# Mutational analysis of a minibinder against an alphaproteobacterial histidine kinase

The target, from a histidine kinase of Alphaproteobacteria, has the sequence: MMKLRVLVIEDEPIIATLLAEVLMELGHVVSGVAATEAEAILAVSRCRPDLMIVDARLRQGSGVAAVSDILKDGFIPHVFVSGDRLTRAALSPDAIVLQKPFQEPDLVRAIARALSAAKLRQPA

The starting design is a 91-residue minibinder: MTEKEKRKEIIKQALEPGFDNVLEAVYAFALAGVDEDKTLEEKQETRKKISEKLNKRGLKIALKVLLKIDPEAAGFTEEIIKEAEEFIKKN

Modelled complex:
């Protein structure tokens, strides 16, 4: 399985740390953790990740807005994480969304879907 | 739905702790340690019950997260930290 550099965009430190530990157990590298839109944009400019795992809602700003801005400079595969159905409904129907509560196999499948969607947008 | 997908769903529903179960355990471990209304014995029993809900992999991940955040703020004593580190090393 491919080893990915993953940016985690999540403002709750316990959740961010847990996501990072799970991703590392899956064989990936966590290139950074960003708690705000500004931190996420800066993190991508410093090291462009292979994948982003994004909390759709942040206390200061929006994970959705951060991703939209990042994608202006080129597509990056990404998965939104949402704890509320209203936030999920506001995302595009093509968005890869991991609805809380979820289990590790759900995360693995979401990552696979995000990588597959990236292939359709960026020819080899 | 394929047969493989149906089997995965059944197994997922029946046995394995998920991401949110591990997250719940991390929060519960932290809260148990700082609950001023509970005795040490009550705190230990709560943590034992949480540990029993997780398999060894889930508990290992939960303890690693707790040690990285701030074990003293989560109410971990030096003895609990040592036990957690030994568990992580063994598993």
């Amino acid at each position: 399985m491919m080893k990915l550099r993953v940016l985690v965009i999540e403002d709750e430190p316990i959740i961010a740390t847990l996501l990072a530990e799970v991703l590392m157990e899956l064989g990936h590298v966590v290139s950074g953790v960003a708690a705000t839109e500004a931190e996420a944009i800066l993190a991508v400019s410093r090291c462009r990740p292979d994948l982003m795992i994004v909390d759709a809602r942040l206390r200061q700003g929006s994970g959705v807005a951060a991703v939209s801005d990042i994608l202006k400079d080129g597509f990056i595969p990404h998965v939104f994480v949402s704890g509320d159905r209203l936030t999920r409904a506001a995302l595009s129907p093509d968005a890869i969304v991991l609805q809380k509560p979820f289990q590790e196999p759900d995360l693995v499948r979401a990552i696979a879907r995000a990588l597959s969607a990236a292939k359709l947008r960026q020819p080899a | 739905m394929t047969e493989k997908e149906k089997r995965k769903e059944i197994i997922k529903q029946a046995l394995e702790p998920g991401f949110d179960n591990v997250l719940e355990a991390v929060y519960a471990f932290a809260l148990a340690g700082v609950d001023e209304d509970k005795t040490l014995e009550e705190k230990q029993e709560t943590r034992k019950k949480i540990s029993e809900k997780l398999n060894k992999r889930g508990l290992k991940i939960a303890l690693k997260v707790l040690l990285k955040i701030d074990p003293e703020a989560a109410g971990f004593t030096e003895e609990i930290i040592k036990e957690a580190e030994e568990f992580i090393k063994k598993n």

The site combines nonpolar and acidic surfaces. Target Ile14, Ile15 and Leu18, all helical, meet binder helix 2, while the target loop at Pro101 and Phe102 meets binder Phe19 and Asp20. Binder helix 4 lies along target Thr17, Glu21 and Glu25 and also reaches Glu104. All structures and outcomes below are computational predictions, and none has been checked by experiment.

## 1. Isoleucine 61 to arginine

Mutating binder isoleucine 61 to arginine is predicted to be deleterious. In helix 4, Ile61 rests against target Glu25. Arginine could in principle pair with that carboxylate, but the mutant has no reliably modelled binding mode. A compact nonpolar residue may fit better between the already positive binder Arg57 and Lys64.

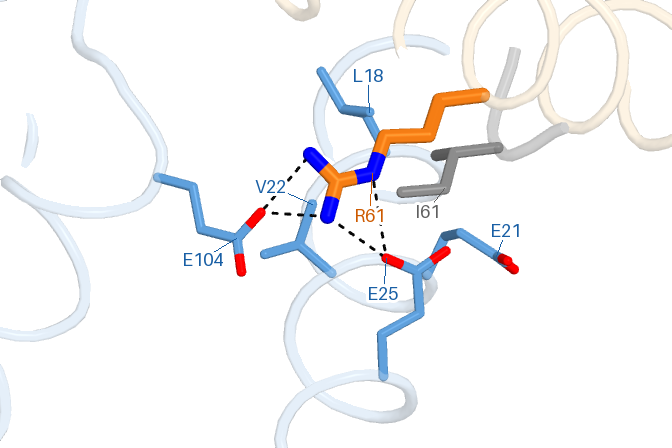
Isoleucine 61 (gray) to arginine (orange), with target Leu18, Glu21, Val22, Glu25 and Glu104 in blue. Here and below, any dashes link polar atoms that lie close in one sampled model; some don't hold up in repeat predictions, and the text doesn't count them.

## 2. Lysine 68 to tryptophan

With lysine 68 changed to tryptophan, predicted affinity falls. This helix 4 lysine lies against target Thr17 and Glu21, forming a salt bridge with the latter. The mutant's placement is uncertain, but a bulky, uncharged indole cannot preserve that ion pair, which plausibly accounts for the loss.

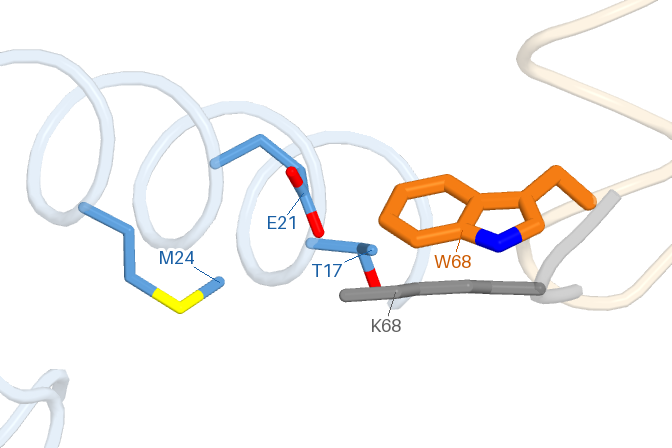
Lysine 68 to tryptophan, beside target Thr17, Glu21 and Met24.

## 3. Lysine 12 to valine

The mutation of lysine 12 to valine is predicted to be neutral and is not retained. Binder Lys12, in helix 1, sits near the like charge of target Arg109. Valine should remove that repulsion, yet no benefit appears, and the modelled complex is too uncertain to show why.

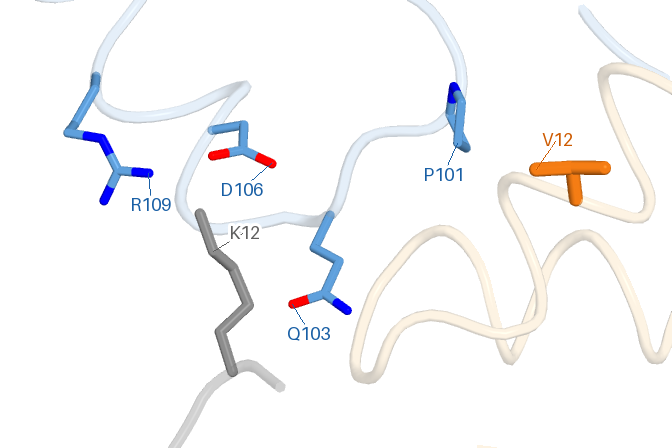
Lysine 12 to valine, overlaid on the earlier pose, with target Pro101, Gln103, Asp106 and Arg109.

## 4. Lysine 68 to tyrosine

Changing lysine 68 to tyrosine gives a poorer predicted binder than the starting design. Tyrosine can donate a hydrogen bond but cannot replace the salt bridge to target Glu21, and no dependable pose emerges. Both aromatic replacements thus suggest a preference for a flexible, positive side chain.

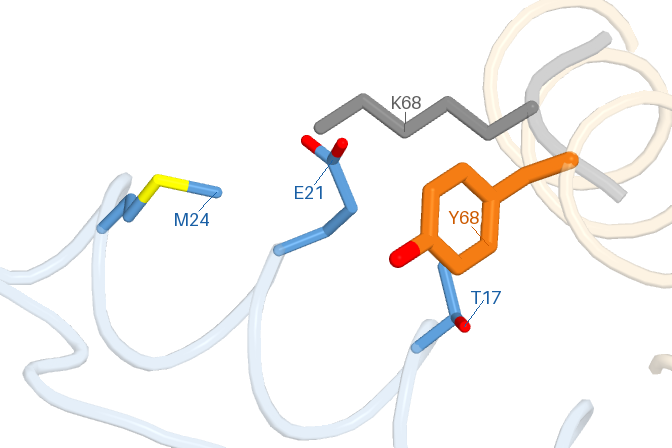
Lysine 68 to tyrosine, with target Thr17, Glu21 and Met24.

## 5. Lysine 64 to asparagine

Predicted affinity falls on mutating lysine 64 to asparagine. From helix 4, Lys64 leans on target Glu21 and forms salt bridges with both Glu21 and Glu25. The new contacts cannot be assigned, but asparagine is uncharged and probably too short to span these carboxylates.

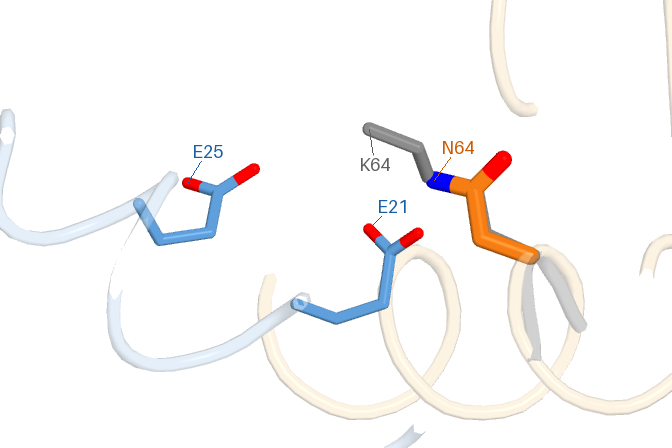
Lysine 64 to asparagine, facing target Glu21 and Glu25.

## 6. Lysine 8 to glutamate

Mutating lysine 8 to glutamate is predicted to be beneficial, and this mutant becomes the best design so far. Neither residue at this helix 1 position makes a persistent contact with the target, so direct interactions do not explain the gain. The charge reversal may act within the binder itself.

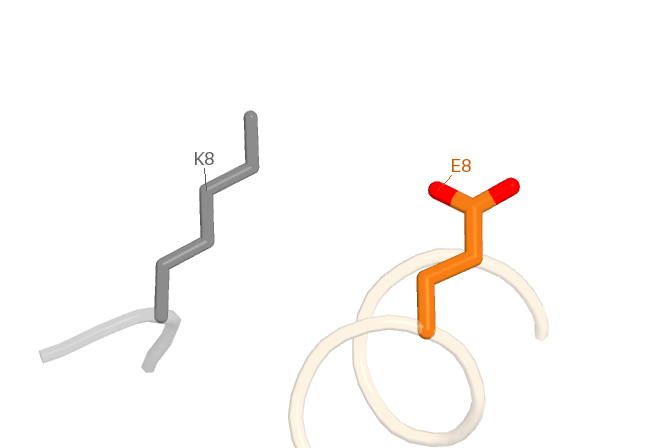
Lysine 8 to glutamate, with the old binder overlaid on the new pose and no target residue close enough to draw.

## 7. Glutamate 16 to aspartate

In the Glu8 background, changing glutamate 16 to aspartate lowers predicted affinity. This binder loop residue only grazes target Gln103 and Pro105, and the mutant cannot be placed with confidence. Because the charge is conserved, shorter reach or altered loop geometry may be responsible.

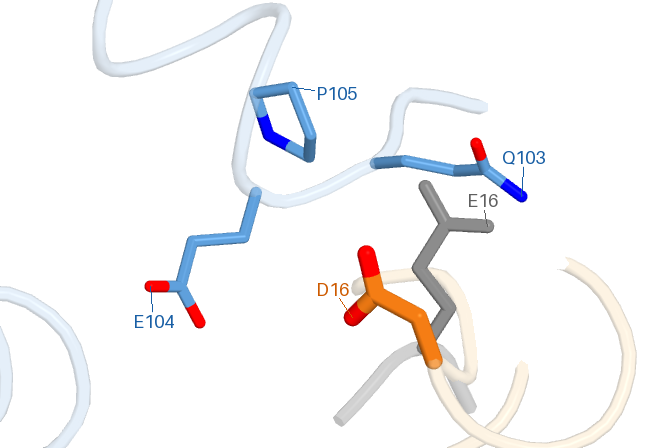
Glutamate 16 to aspartate, near target Gln103, Glu104 and Pro105.

## 8. Phenylalanine 19 to glycine and valine 65 to threonine

Together, phenylalanine 19 to glycine and valine 65 to threonine are predicted to be deleterious. In the best design so far, loop residue Phe19 nestles among target Ile15, Leu18, Leu19 and Phe102 and shares a backbone hydrogen bond with Phe102. Binder Val65, in helix 4, contacts target Thr17, Leu18 and Glu21. Both mutations remove nonpolar surface and the resulting pose is unresolved, so neither can be singled out.

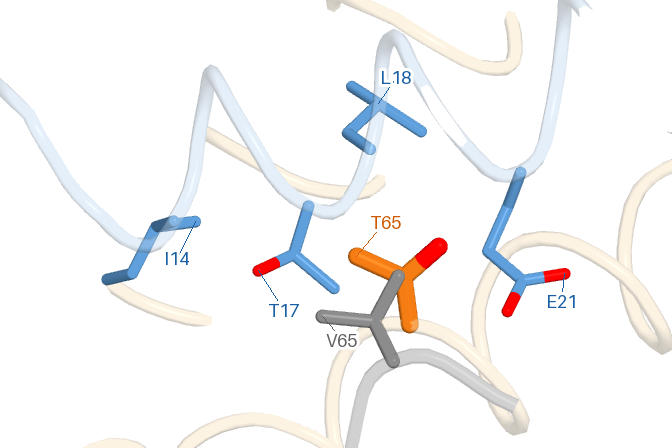
Valine 65 to threonine, with target Ile14, Thr17, Leu18 and Glu21.

## 9. Valine 65 to tryptophan

The mutation of valine 65 to tryptophan yields a poorer predicted binder. Valine fits against target Thr17, Leu18 and Glu21, whereas the mutant has no well-defined docking. The much larger ring probably cannot be accommodated between the two helices.

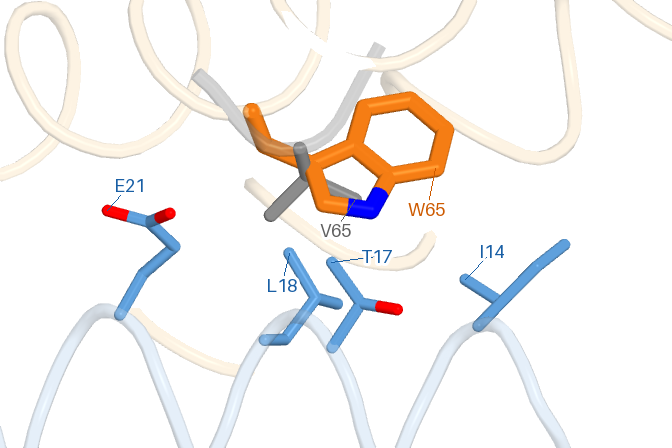
Valine 65 to tryptophan, against target Ile14, Thr17, Leu18 and Glu21.

## 10. Phenylalanine 19 to leucine and valine 26 to tyrosine

When phenylalanine 19 to leucine is combined with valine 26 to tyrosine, predicted affinity falls sharply. Leucine removes the aromatic ring lying among target Ile15, Leu18, Leu19 and Phe102, while tyrosine adds bulk in helix 2 where Val26 just brushes target Ile14. Lost packing or crowding could each contribute, and there is no trustworthy pose to distinguish them.

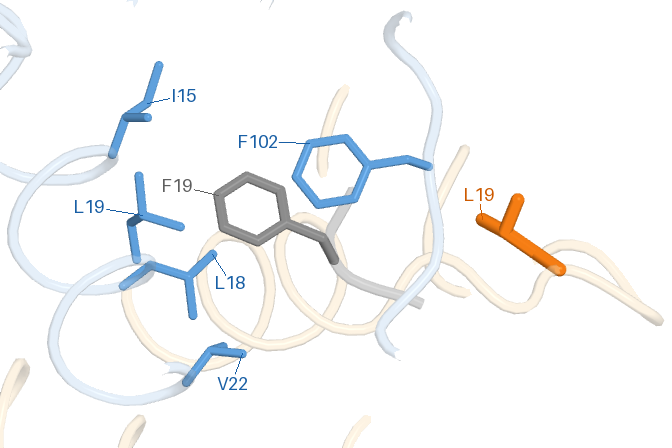
Phenylalanine 19 to leucine, overlaid on the earlier pose, with target Ile15, Leu18, Leu19, Val22 and Phe102.

## 11. Lysine 56 to proline

With lysine 56 changed to proline, predicted affinity rises sharply, and Pro56 joins Glu8 in the best design so far. This helix 4 position has no stable target contact before or after, but the binder shifts on the site. Binder Phe19 loses its packing with target Leu18 and Leu19 and its backbone hydrogen bond to Phe102. In exchange, binder Asn21 meets target Gln103, and binder Leu23 meets target Phe102 and Gln103. Proline restricts the backbone and may favor this arrangement indirectly.

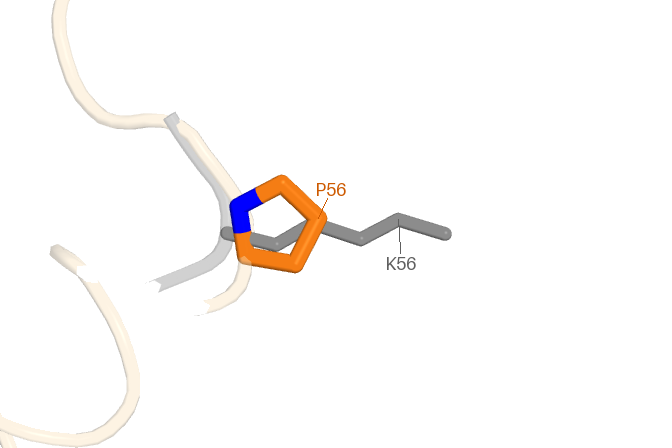
Lysine 56 to proline, with no target residue close enough to draw.

## 12. Arginine 7 to lysine and valine 22 to methionine

The combination of arginine 7 to lysine and valine 22 to methionine is predicted to be beneficial, and both are carried forward. Neither original residue steadily engages the target in the shifted pose. Now Lys7, in helix 1, lightly touches target Glu12, and Met22, in helix 2, grazes target Glu104.

Elsewhere, binder Leu23 gains contact with target Val22, binder Ala30 meets target Ile14, and binder Arg57 recovers its salt bridge to target Glu25, although binder Lys60 stops packing against that glutamate. These adjustments may matter more than the marginal direct contacts, and neither mutation can be credited alone.

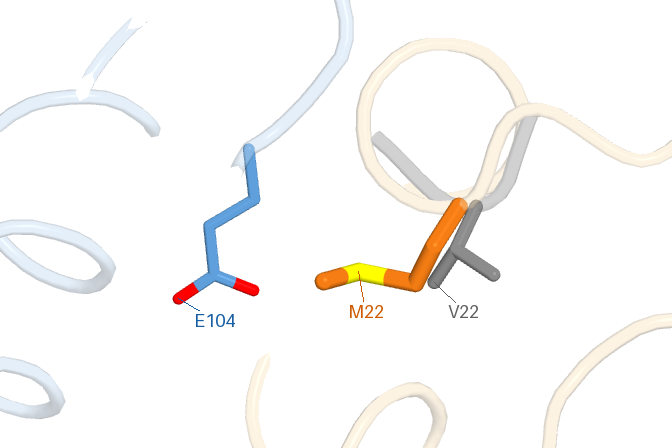
Valine 22 to methionine, beside target Glu104.

## 13. Isoleucine 69 to lysine

Mutating isoleucine 69 to lysine is predicted to be strongly deleterious. Ile69, in helix 4, covers target Pro13, Ile14 and Thr17, whereas the mutant lacks a credible bound arrangement. The likely cost is placing a charge against this largely nonpolar patch.

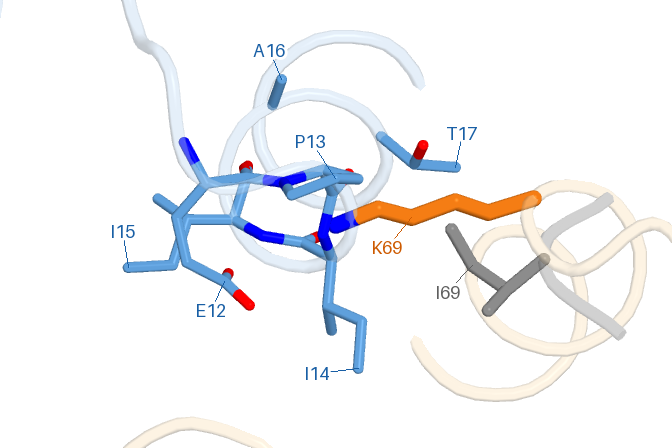
Isoleucine 69 to lysine, overlaid on the earlier pose, with target residues Glu12 through Thr17.

## 14. Lysine 6 to arginine and valine 34 to threonine

Changing lysine 6 to arginine and valine 34 to threonine produces a much poorer predicted binder. Position 6, in helix 1, makes no lasting target contact in either form. In helix 2, threonine loses the light touch of Val34 on target Ile14, and binder Ile69 also loses target Pro13. These small changes do not readily explain so large a decline or reveal which mutation causes it.

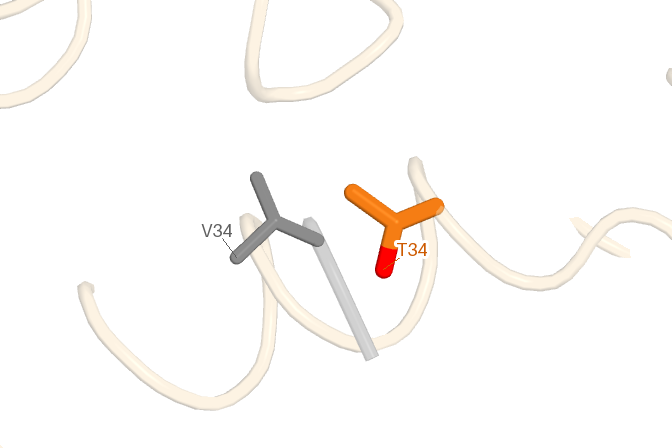
Valine 34 to threonine, with the old binder overlaid on the new pose and no target residue near enough to show.

## 15. Leucine 40 to isoleucine

Predicted affinity is essentially unchanged by mutating leucine 40 to isoleucine, so leucine stays. Neither isomer consistently contacts the target from this position in helix 3, as fits a conservative exchange outside the interface.

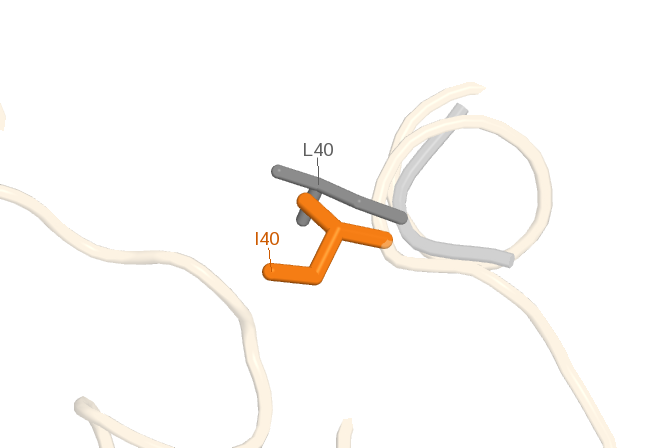
Leucine 40 to isoleucine, with no target residue within drawing range.

## 16. Leucine 23 to phenylalanine and tyrosine 27 to leucine

Pairing leucine 23 to phenylalanine with tyrosine 27 to leucine, both in helix 2, lowers predicted affinity. Phe23 keeps target Val22 and Phe102 but trades Gln103 and Glu104 for Leu18 and Leu19. Binder Leu27 contacts target Leu18, whereas tyrosine covers Ile14 and Ile15, and binder Leu31 replaces Ala30 against target Ile14. The redistributed packing appears less suitable, although the two mutations are not separated.

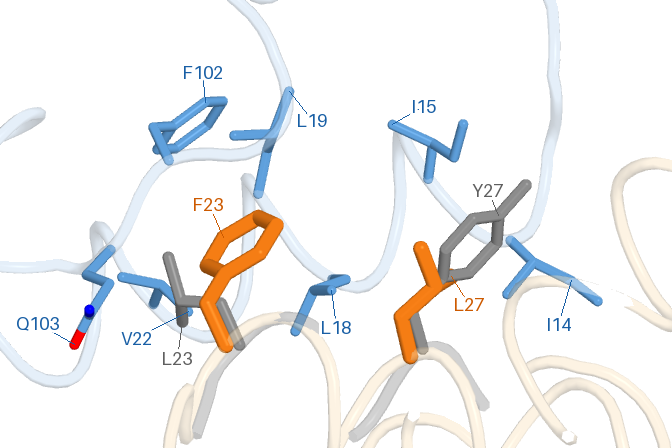
Leucine 23 to phenylalanine and tyrosine 27 to leucine, with target Ile14, Ile15, Leu18, Leu19, Val22, Phe102 and Gln103.

## 17. Valine 26 to leucine

On changing valine 26 to leucine, predicted affinity falls steeply. Binder Val26 rests on target Leu18; leucine also reaches Ile14, and the pose moves. Binder Phe19 returns to target Ile15, Leu18 and Leu19, but binder Asn21 loses its hydrogen bond to the target Phe102 backbone and its contact with Gln103. Binder Leu23 also leaves target Val22. The larger side chain may push the binder out of its preferred seating.

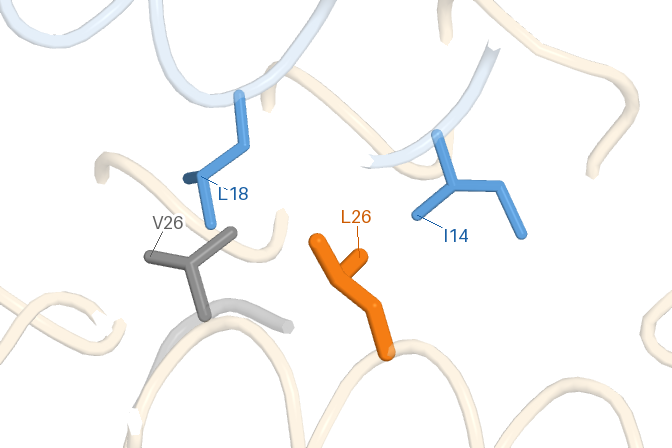
Valine 26 to leucine, with the old binder overlaid on the new pose beside target Ile14 and Leu18.

## 18. Glutamine 13 to lysine and leucine 66 to methionine

The mutant combining glutamine 13 to lysine and leucine 66 to methionine is a far poorer predicted binder. In helix 1, Lys13 gains a glancing contact with target Gln103, while position 66 in helix 4 has no stable target contact before or after. The contacts leave this result unexplained, though either mutation might disturb the binder's own structure.

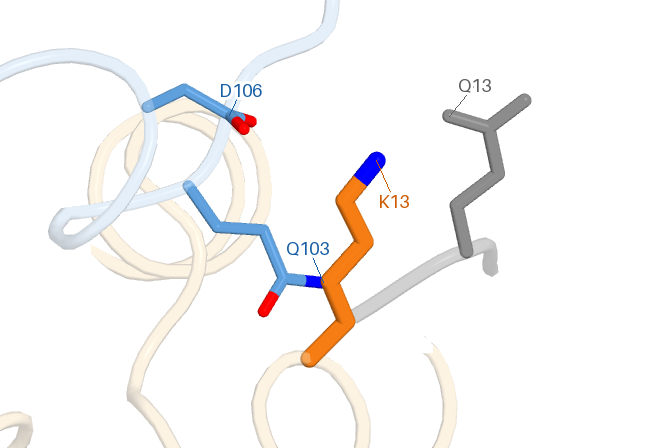
Glutamine 13 to lysine, with the old binder overlaid on the new pose near target Gln103 and Asp106.

## The final design and the preferences of the site

The best design overall is mutant 12, a far better predicted binder than the start, carrying Lys7, Glu8, Met22 and Pro56: MTEKEKKEEIIKQALEPGFDNMLEAVYAFALAGVDEDKTLEEKQETRKKISEKLNPRGLKIALKVLLKIDPEAAGFTEEIIKEAEEFIKKN

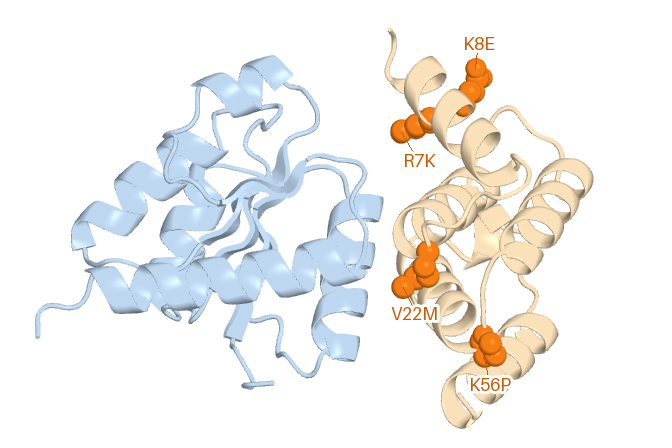
The final complex, with the target in pale blue, the binder in pale orange and the mutated side chains as orange spheres.

In this confidently modelled interface, binder helix 4 supplies positive charge to the acidic surface. Arg57 pairs with target Glu25 and Glu104, Lys60 with Glu25, Lys64 with Glu21 and Glu25, and Lys68 with Glu21. The predictions favor lysine at 64 and 68 over the uncharged alternatives tried, interspersed with branched nonpolar residues at 61, 65 and 69. Of these five positions, only 69 is probed after the pose shifts.

On the nonpolar surface, the predictions favor closely matched size in binder helix 2: Leu23 against target Val22 and Phe102, a small Val26 on target Leu18, Tyr27 over target Ile14 and Ile15, and Ala30 beside target Ile14. Binder Asn21 adds a polar link to the target Phe102 backbone. They also favor keeping Glu8, Pro56 and the Lys7 and Met22 pair, which appear to act mostly indirectly. They disfavor positive charge at 61 or 69, aromatic bulk at 65 or 68, and a larger side chain at 26, even one that adds a local contact.